Side-chain recognition between a minibinder and a MerR-family regulator

The target was a MerR-family transcriptional regulator from Alphaproteobacteria, possibly a single domain of it. Its binding site spanned helices and adjoining loops, with hydrophobic side chains lying among polar and charged ones.

Target sequence: MLISEFARQAGLSVDTVRFYIRRGLFEPDTNGKGGRNLYQVFTDEHLRQAKMIRMAQSLGMSLKEIAVIGEEYRAGGISTARSIEIMSAQLERLQAKQAELAAMSAYLAAKLAWLKAGGEGPEPDFGDYVPDAPAMGCG

Starting minibinder, 93 residues: SGEDERASRRSLAAIERFAATDSVDPDAVREVARLGVQVARRSDDENLAFRTLNRLNIVYKRVLTAPDPDEDLLRALRGAIRAVIRKLDRLDQ

Here is the predicted structure of the unmutated complex.
């Protein structure tokens, strides 16, 4: 299929599809080698790749990370072992961020409760919730 | 500037809230497009711009696949999408 129909089926603007191609996130087939006669041909495989790019964006991967993976895929494919490595690394990043946010939320919840009680009882210690964070009292 | 980055984060948050709905309200879609252009103008944060592009395409797909798609809304969204893409291209250099 040509770019307009591909963009429609992928749920993307044509400009977004061209941007993805320019940035190496995926590469359509061509009908021939370089020159101005070439046109881009998109397949069902490219629809799967577009879905994977959107999934990777949703998982918080950067444009540069996605481009590197796309280049690897085109150069020889992505092995199951490599896929596990990529996904495991991203899962670890997300789990670390989730834990950090949970800790900050727990501190804020405890601090709010203490303030609402008029500052009665033991004040929550920021360091007990977020040990590696910069000192709050420095400001 | 720090104010530009804070304003851009607020604009993205508004876009994300609308993208999470099922709405194709014309005034809201035009506002989303306007906010997307503002992000492109005011932010130099590549990750924020990339997230904005993603959300604009979600709204674009929703308008495109609605019964009787509104071409004026699609044109506004394409304009915002192009503005964000131009910003991303500049940041890559």
């Amino acid at each position: 299929m040509l770019i307009s129909e591909f963009a429609r089926q992928a749920g993307l603007s044509v400009d977004t599809v061209r941007f993805y191609i320019r940035r190496g996130l995926f590469e359509p087939d061509t009908n021939g080698k370089g020159g101005r006669n070439l046109y881009q041909v998109f397949t069902d495989e490219h629809l799967r790749q577009a879905k994977m790019i959107r999934m990777a964006q949703s998982l918080g991967m950067s444009l540069k990370e996605i481009a590197v993976i796309g280049e690897e895929y085109r150069a020889g494919g992505i092995s199951t072992a490599r896929s596990i490595e990529i996904m495991s690394a991203q899962l670890e990043r997300l789990q670390a961020k989730q834990a950090e946010l949970a800790a900050m939320s727990a501190y804020l919840a405890a601090k709010l409760a203490w303030l609402k009680a008029g500052g009665e009882g033991p004040e929550p210690d920021f360091g007990d919730y977020v040990p590696d964070a910069p000192a709050m009292g420095c400001g | 500037s720090g104010e530009d980055e804070r304003a851009s984060r607020r604009s993205l948050a508004a876009i994300e809230r609308f993208a999470a709905t099922d709405s194709v309200d014309p005034d809201a879609v035009r506002e989303v497009a306007r906010l997307g252009v503002q992000v492109a103008r005011r932010s130099d944060d590549e990750n924020l711009a990339f997230r904005t592009l993603n959300r604009l395409n979600i709204v674009y797909k929703r308008v495109l696949t609605a019964p009787d798609p509104d071409e004026d809304l699609l044109r506004a969204l394409r304009g915002a999408i192009r503005a964000v893409i131009r910003k991303l291209d500049r940041l890559d250099q």

The binder met this site with its third and fourth helices. Helix 3 reached from target G11, L12 and S13 to Q57, L63 and I66, while helix 4 lay along target D15, F19, R22 and R23. All structures and binding outcomes described here were computed, not measured. Each design was made from and compared with the running best, initially the starting minibinder.

Design 1. The swap D89F replaced a helix 4 aspartate that formed a salt bridge with target R22. By the model, the variant was far less likely to bind, and it was discarded. No reliable pose emerged, probably because an uncharged ring could not replace the carboxylate's pairing with arginine.

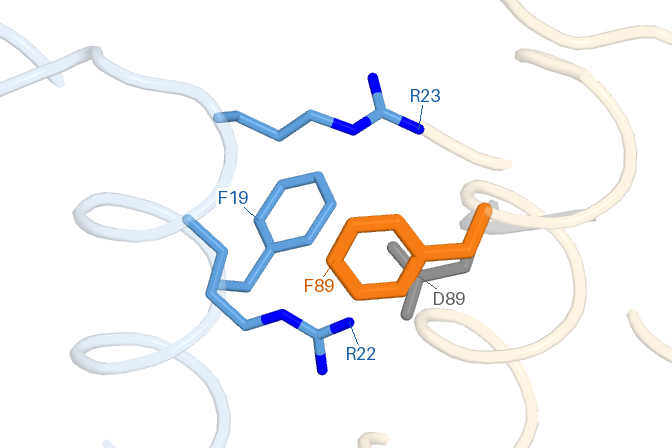
D89F beside target F19, R22 and R23, with the old side chain gray, the new one orange and target residues blue. Throughout, dashed lines are the polar contacts of just the one model drawn; the discussion ignores those that don't recur across predictions.

Design 2. In helix 3, L53V shortened a leucine that rested against target F19. The model judged binding far less likely and could not place the binder with confidence. Valine may have fallen short of the ring, and its β-branching also suits helices less well.

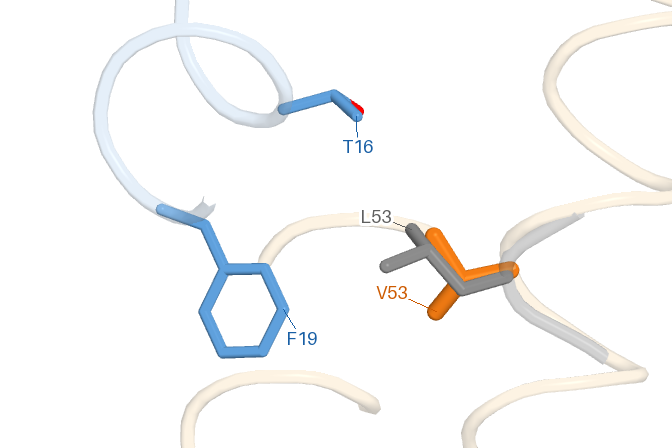
L53V overlaid on the earlier pose, with target T16 and F19.

Design 3. N57S changed a helix 3 asparagine that touched target L12 and hydrogen-bonded to target T16 and the S13 backbone. The predicted likelihood of binding fell steeply, leaving no dependable pose. An amide can donate and accept hydrogen bonds through separate atoms, and the shorter serine presumably could not bridge the same partners.

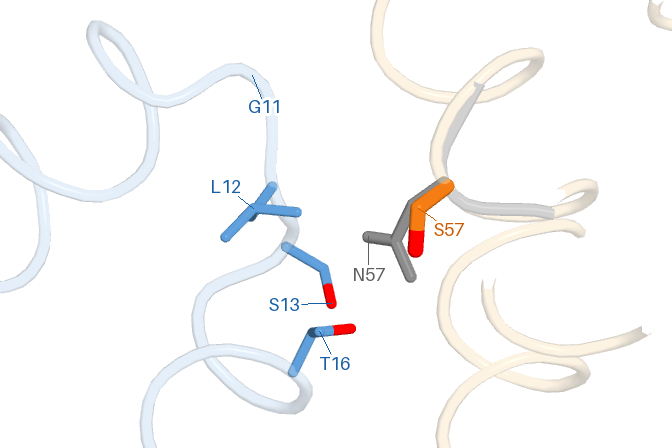
N57S overlaid on the earlier pose, with target G11, L12, S13 and T16.

Design 4. L88E replaced a helix 4 leucine that lay against target F19 and hydrogen-bonded through its backbone to target R23. This design was far less likely to bind, by the model. Glutamate still touched F19, but the R23 bond disappeared, as did binder N54's hydrogen bond to target Q57 and binder I81's contact with target S13. Holding a charge against an aromatic ring probably cost too much in lost hydration.

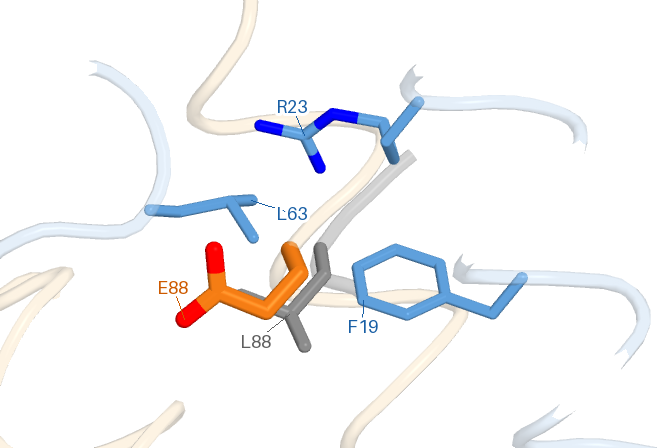
L88E with target F19, R23 and L63.

Design 5. Near the end of helix 4, D92L exchanged an aspartate that touched target R23 and formed a salt bridge with it. Binding became much less likely in the model, and the pose was uncertain. Leucine could offer packing but no charge, suggesting that the ion pair mattered.

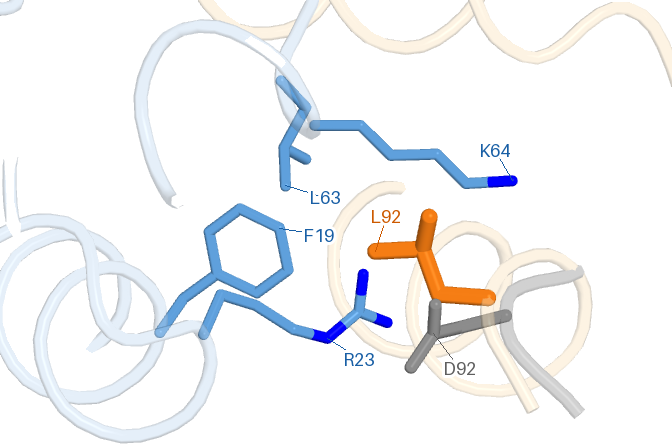
D92L overlaid on the earlier pose, with target F19, R23, L63 and K64.

Design 6. I85W, L88W and D89W were made together in helix 4. Binder I85 had touched target D15 and F19, L88 had met target F19 and R23, and D89 had paired with target R22. The model rated the combination far less likely to bind and found no convincing arrangement. Crowding by the tryptophans or loss of the salt bridge could have been responsible, but their effects were inseparable.

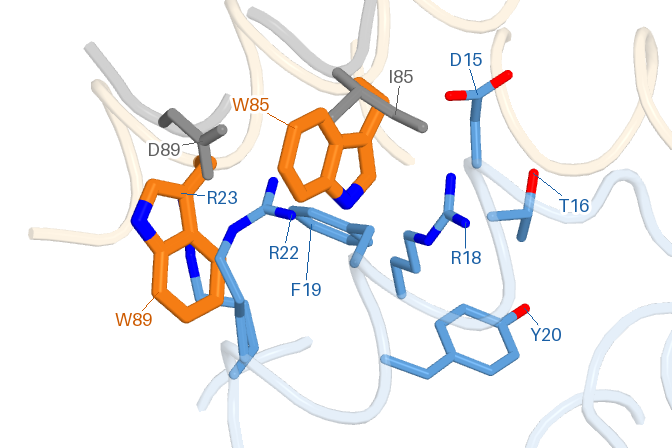
I85W and D89W overlaid on the earlier pose, with target residues including D15, F19, R22 and R23.

Design 7. I81R put arginine in place of a helix 4 isoleucine that contacted target S13. The result was much less likely to bind, by the model, and had no trustworthy pose. A long, charged side chain may have fitted poorly where a compact hydrophobic one had sat.

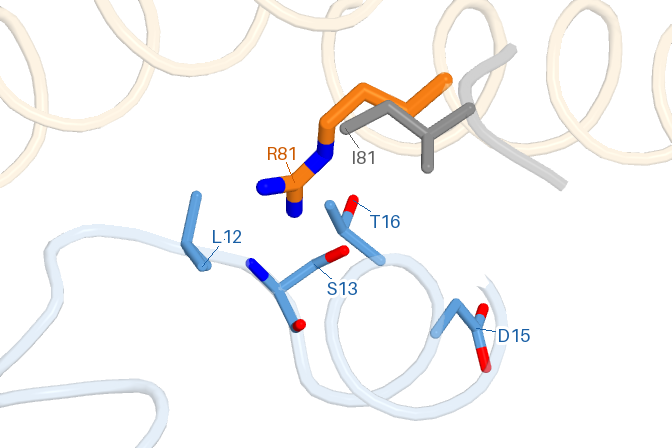
I81R with target L12, S13, D15 and T16.

Design 8. The helix 3 tyrosine lying against target L12 and S13 was changed by Y60R. Modelled binding was far less likely. The new contacts could not be established, but arginine was plausibly a poor substitute for a broad aromatic ring against this loop.

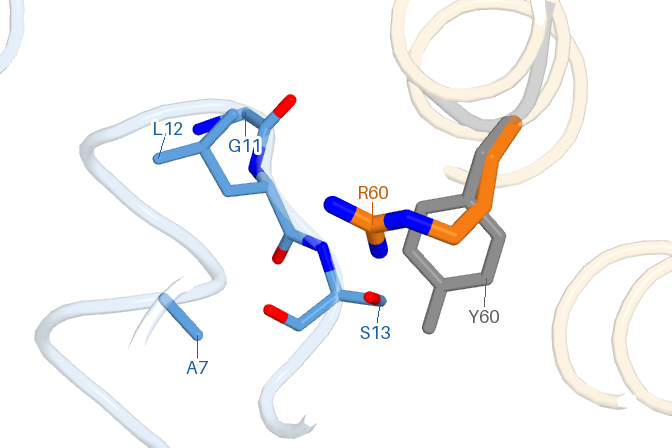
Y60R overlaid on the earlier pose, with target A7, G11, L12 and S13.

Design 9. N57Y enlarged the binder residue that hydrogen-bonded to target S13 and T16. The model found the variant far less likely to bind, with no settled placement. Since both serine and tyrosine fared badly, the position seemed to need asparagine's particular length and bonding geometry.

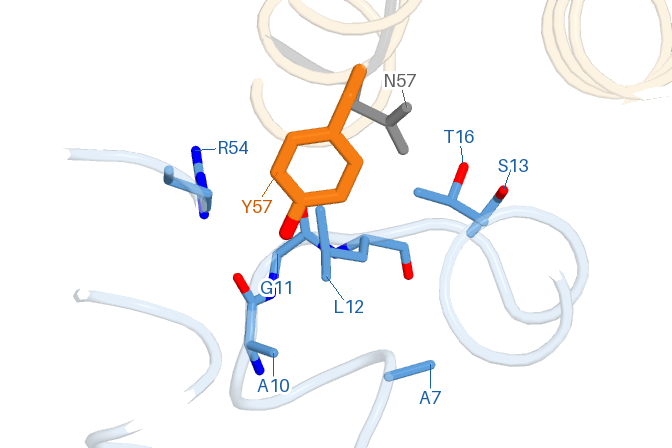
N57Y overlaid on the earlier pose, with target residues including L12, S13, T16 and R54.

Design 10. Y60A, I81R and L88K altered the binder's contacts with target L12 and S13, with S13, and with F19 and R23, respectively. Together they made predicted binding far less likely and left the pose unresolved. I81R had already been damaging alone, although removing the ring and placing lysine near target R23 may have added to the harm.

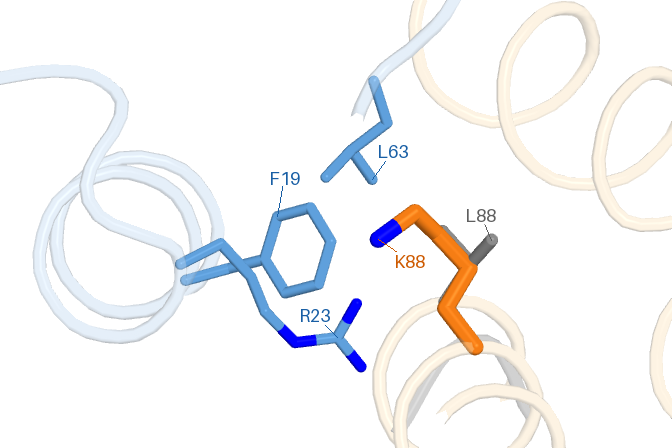
L88K overlaid on the earlier pose, with target F19, R23 and L63.

Design 11. I81L exchanged the isoleucine beside target S13 for its isomer. By the model, binding was again far less likely, and no reliable complex formed. The S13 contact did not readily explain so large an effect. Taken with I81R, the result suggested that shape mattered here, beyond hydrophobicity alone.

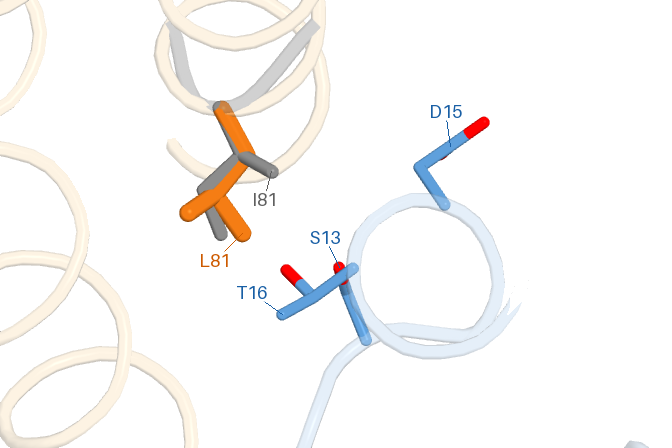
I81L overlaid on the earlier pose, with target S13, D15 and T16.

Design 12. L88D substituted aspartate for the leucine next to target F19 and R23. The model scored it as far less likely to bind, so the starting design remained the running best. Its placement was uncertain. As with glutamate, a nearby arginine apparently could not compensate for losing a hydrophobic partner for target F19.

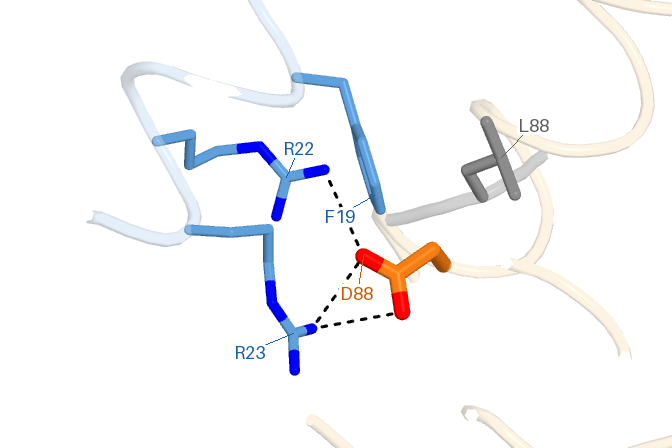
L88D with target F19, R22 and R23.

Design 13. T65N changed a helix 3 threonine that had no persistent contact with the target. This design was more likely to bind, by the model, and became the running best. The asparagine made no lasting contact either, but elsewhere binder N47 met target S62, binder F50 reached target F19, and binder R55 hydrogen-bonded to target Q57. Local contacts did not explain the gain, which may have come from a subtle change in how helix 3 sat.

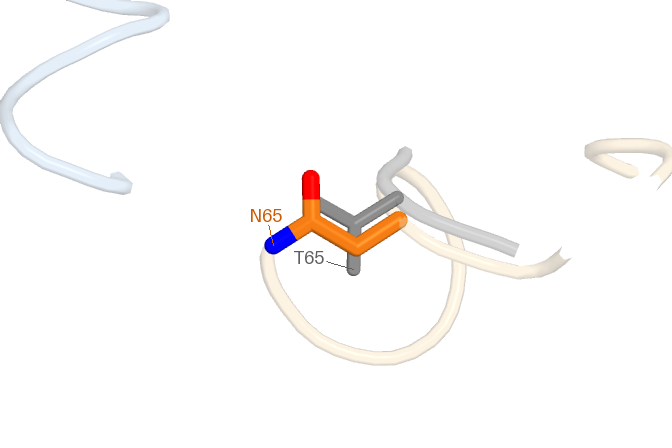
T65N, with no target residue near enough to be drawn.

Design 14. With T65N retained, K61R replaced a helix 3 lysine that touched target G11. The model considered the variant less likely to bind, and the swap was dropped. Arginine kept the G11 contact but brought its positive charge close to target R54. Binder E46, N47 and F50 lost their respective contacts with target L63, S62 and F19, perhaps because repulsion shifted the helix.

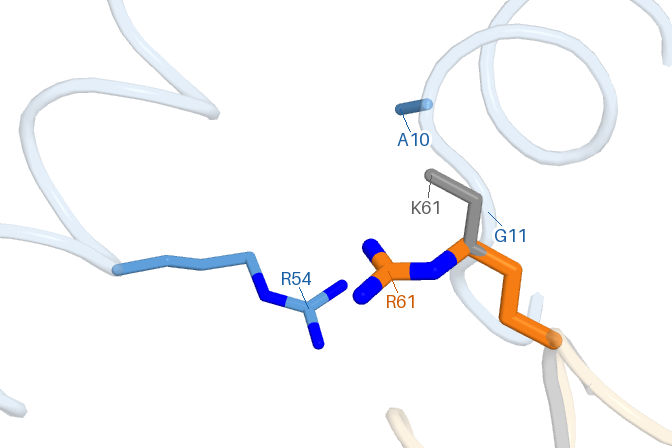
K61R with target A10, G11 and R54.

Design 15. R51A, N54V and K61A were combined in helix 3, where binder R51 and N54 had touched target Q57 and binder K61 had touched target G11. Predicted binding became more likely, and all three swaps joined T65N in the running best. Binder A51 only grazed target Q57, V54 fitted against target R54 and Q57, and A61 stayed on target G11. Binder F50 traded target F19 for Y20 and binder I58 gained target R54, while binder N47 and I81 parted from target S62 and S13. Less positive charge may have eased the approach to target R54, whose aliphatic stem could rest against valine, but no swap was tested alone.

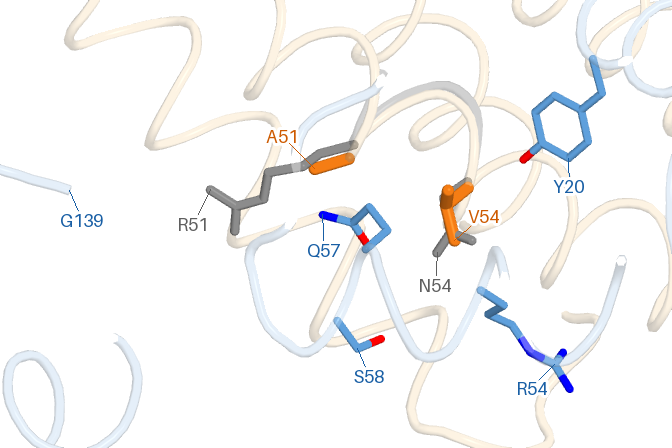
N54V and R51A with target Y20, R54, Q57, S58 and G139.

Design 16. In helix 4, I85W, L88V and D89E changed the residues that touched target D15 and F19, touched target F19 and L63, and paired with target R22, respectively. The combination was far less likely to bind, by the model, and was set aside. No credible pose remained, even though binder position 89 kept its charge. Altered bulk and reach around target F19 and R22 probably spoiled the fit, although no single swap could be blamed.

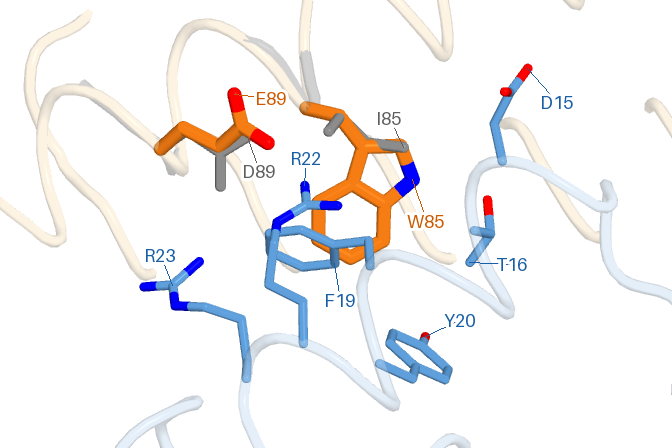
I85W and D89E overlaid on the earlier pose, with target residues including D15, F19, R22 and R23.

The best overall was design 15, carrying R51A, N54V, K61A and T65N. By the model, it was far more likely to bind than the starting minibinder, and its interface was predicted with confidence.

Final sequence: SGEDERASRRSLAAIERFAATDSVDPDAVREVARLGVQVARRSDDENLAFATLVRLNIVYARVLNAPDPDEDLLRALRGAIRAVIRKLDRLDQ

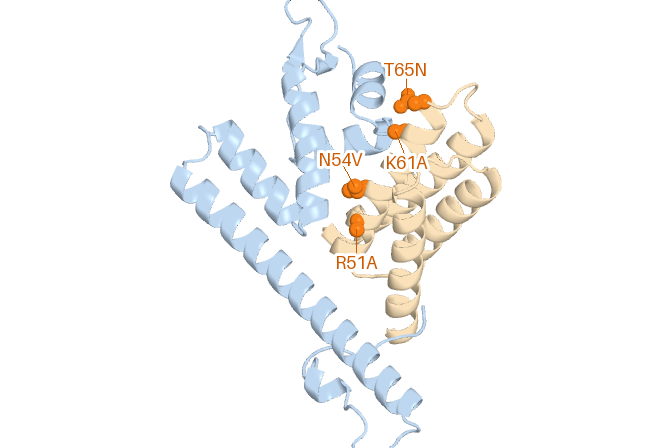
The final complex, with the target pale blue, the binder pale orange and side chains that differ from the start as orange spheres.

The predictions favored a binder that surrounded target F19 with the aliphatic side chains L53, I85 and L88, and set aromatic F50 against target Y20, L63 and I66. Beside this hydrophobic core, binder R82, D89 and D92 supplied opposite charges for target D15, R22 and R23. Binder N57 provided an amide for target S13 and T16, and binder Y60 a ring for target L12 and S13. Isoleucine was preferred at binder position 81, although its target contact did not persist. The roles of binder F50 and R82 were inferred from contacts alone.

The predicted gains came in helix 3, from asparagine at position 65 and, as a group, small uncharged side chains at 51, 54 and 61. The model disfavored acids at binder position 88, hydrophobic replacements for the aspartates at 89 and 92, resized side chains at 53 and 57, tryptophan-containing combinations in helix 4, and arginine at 61 near target R54.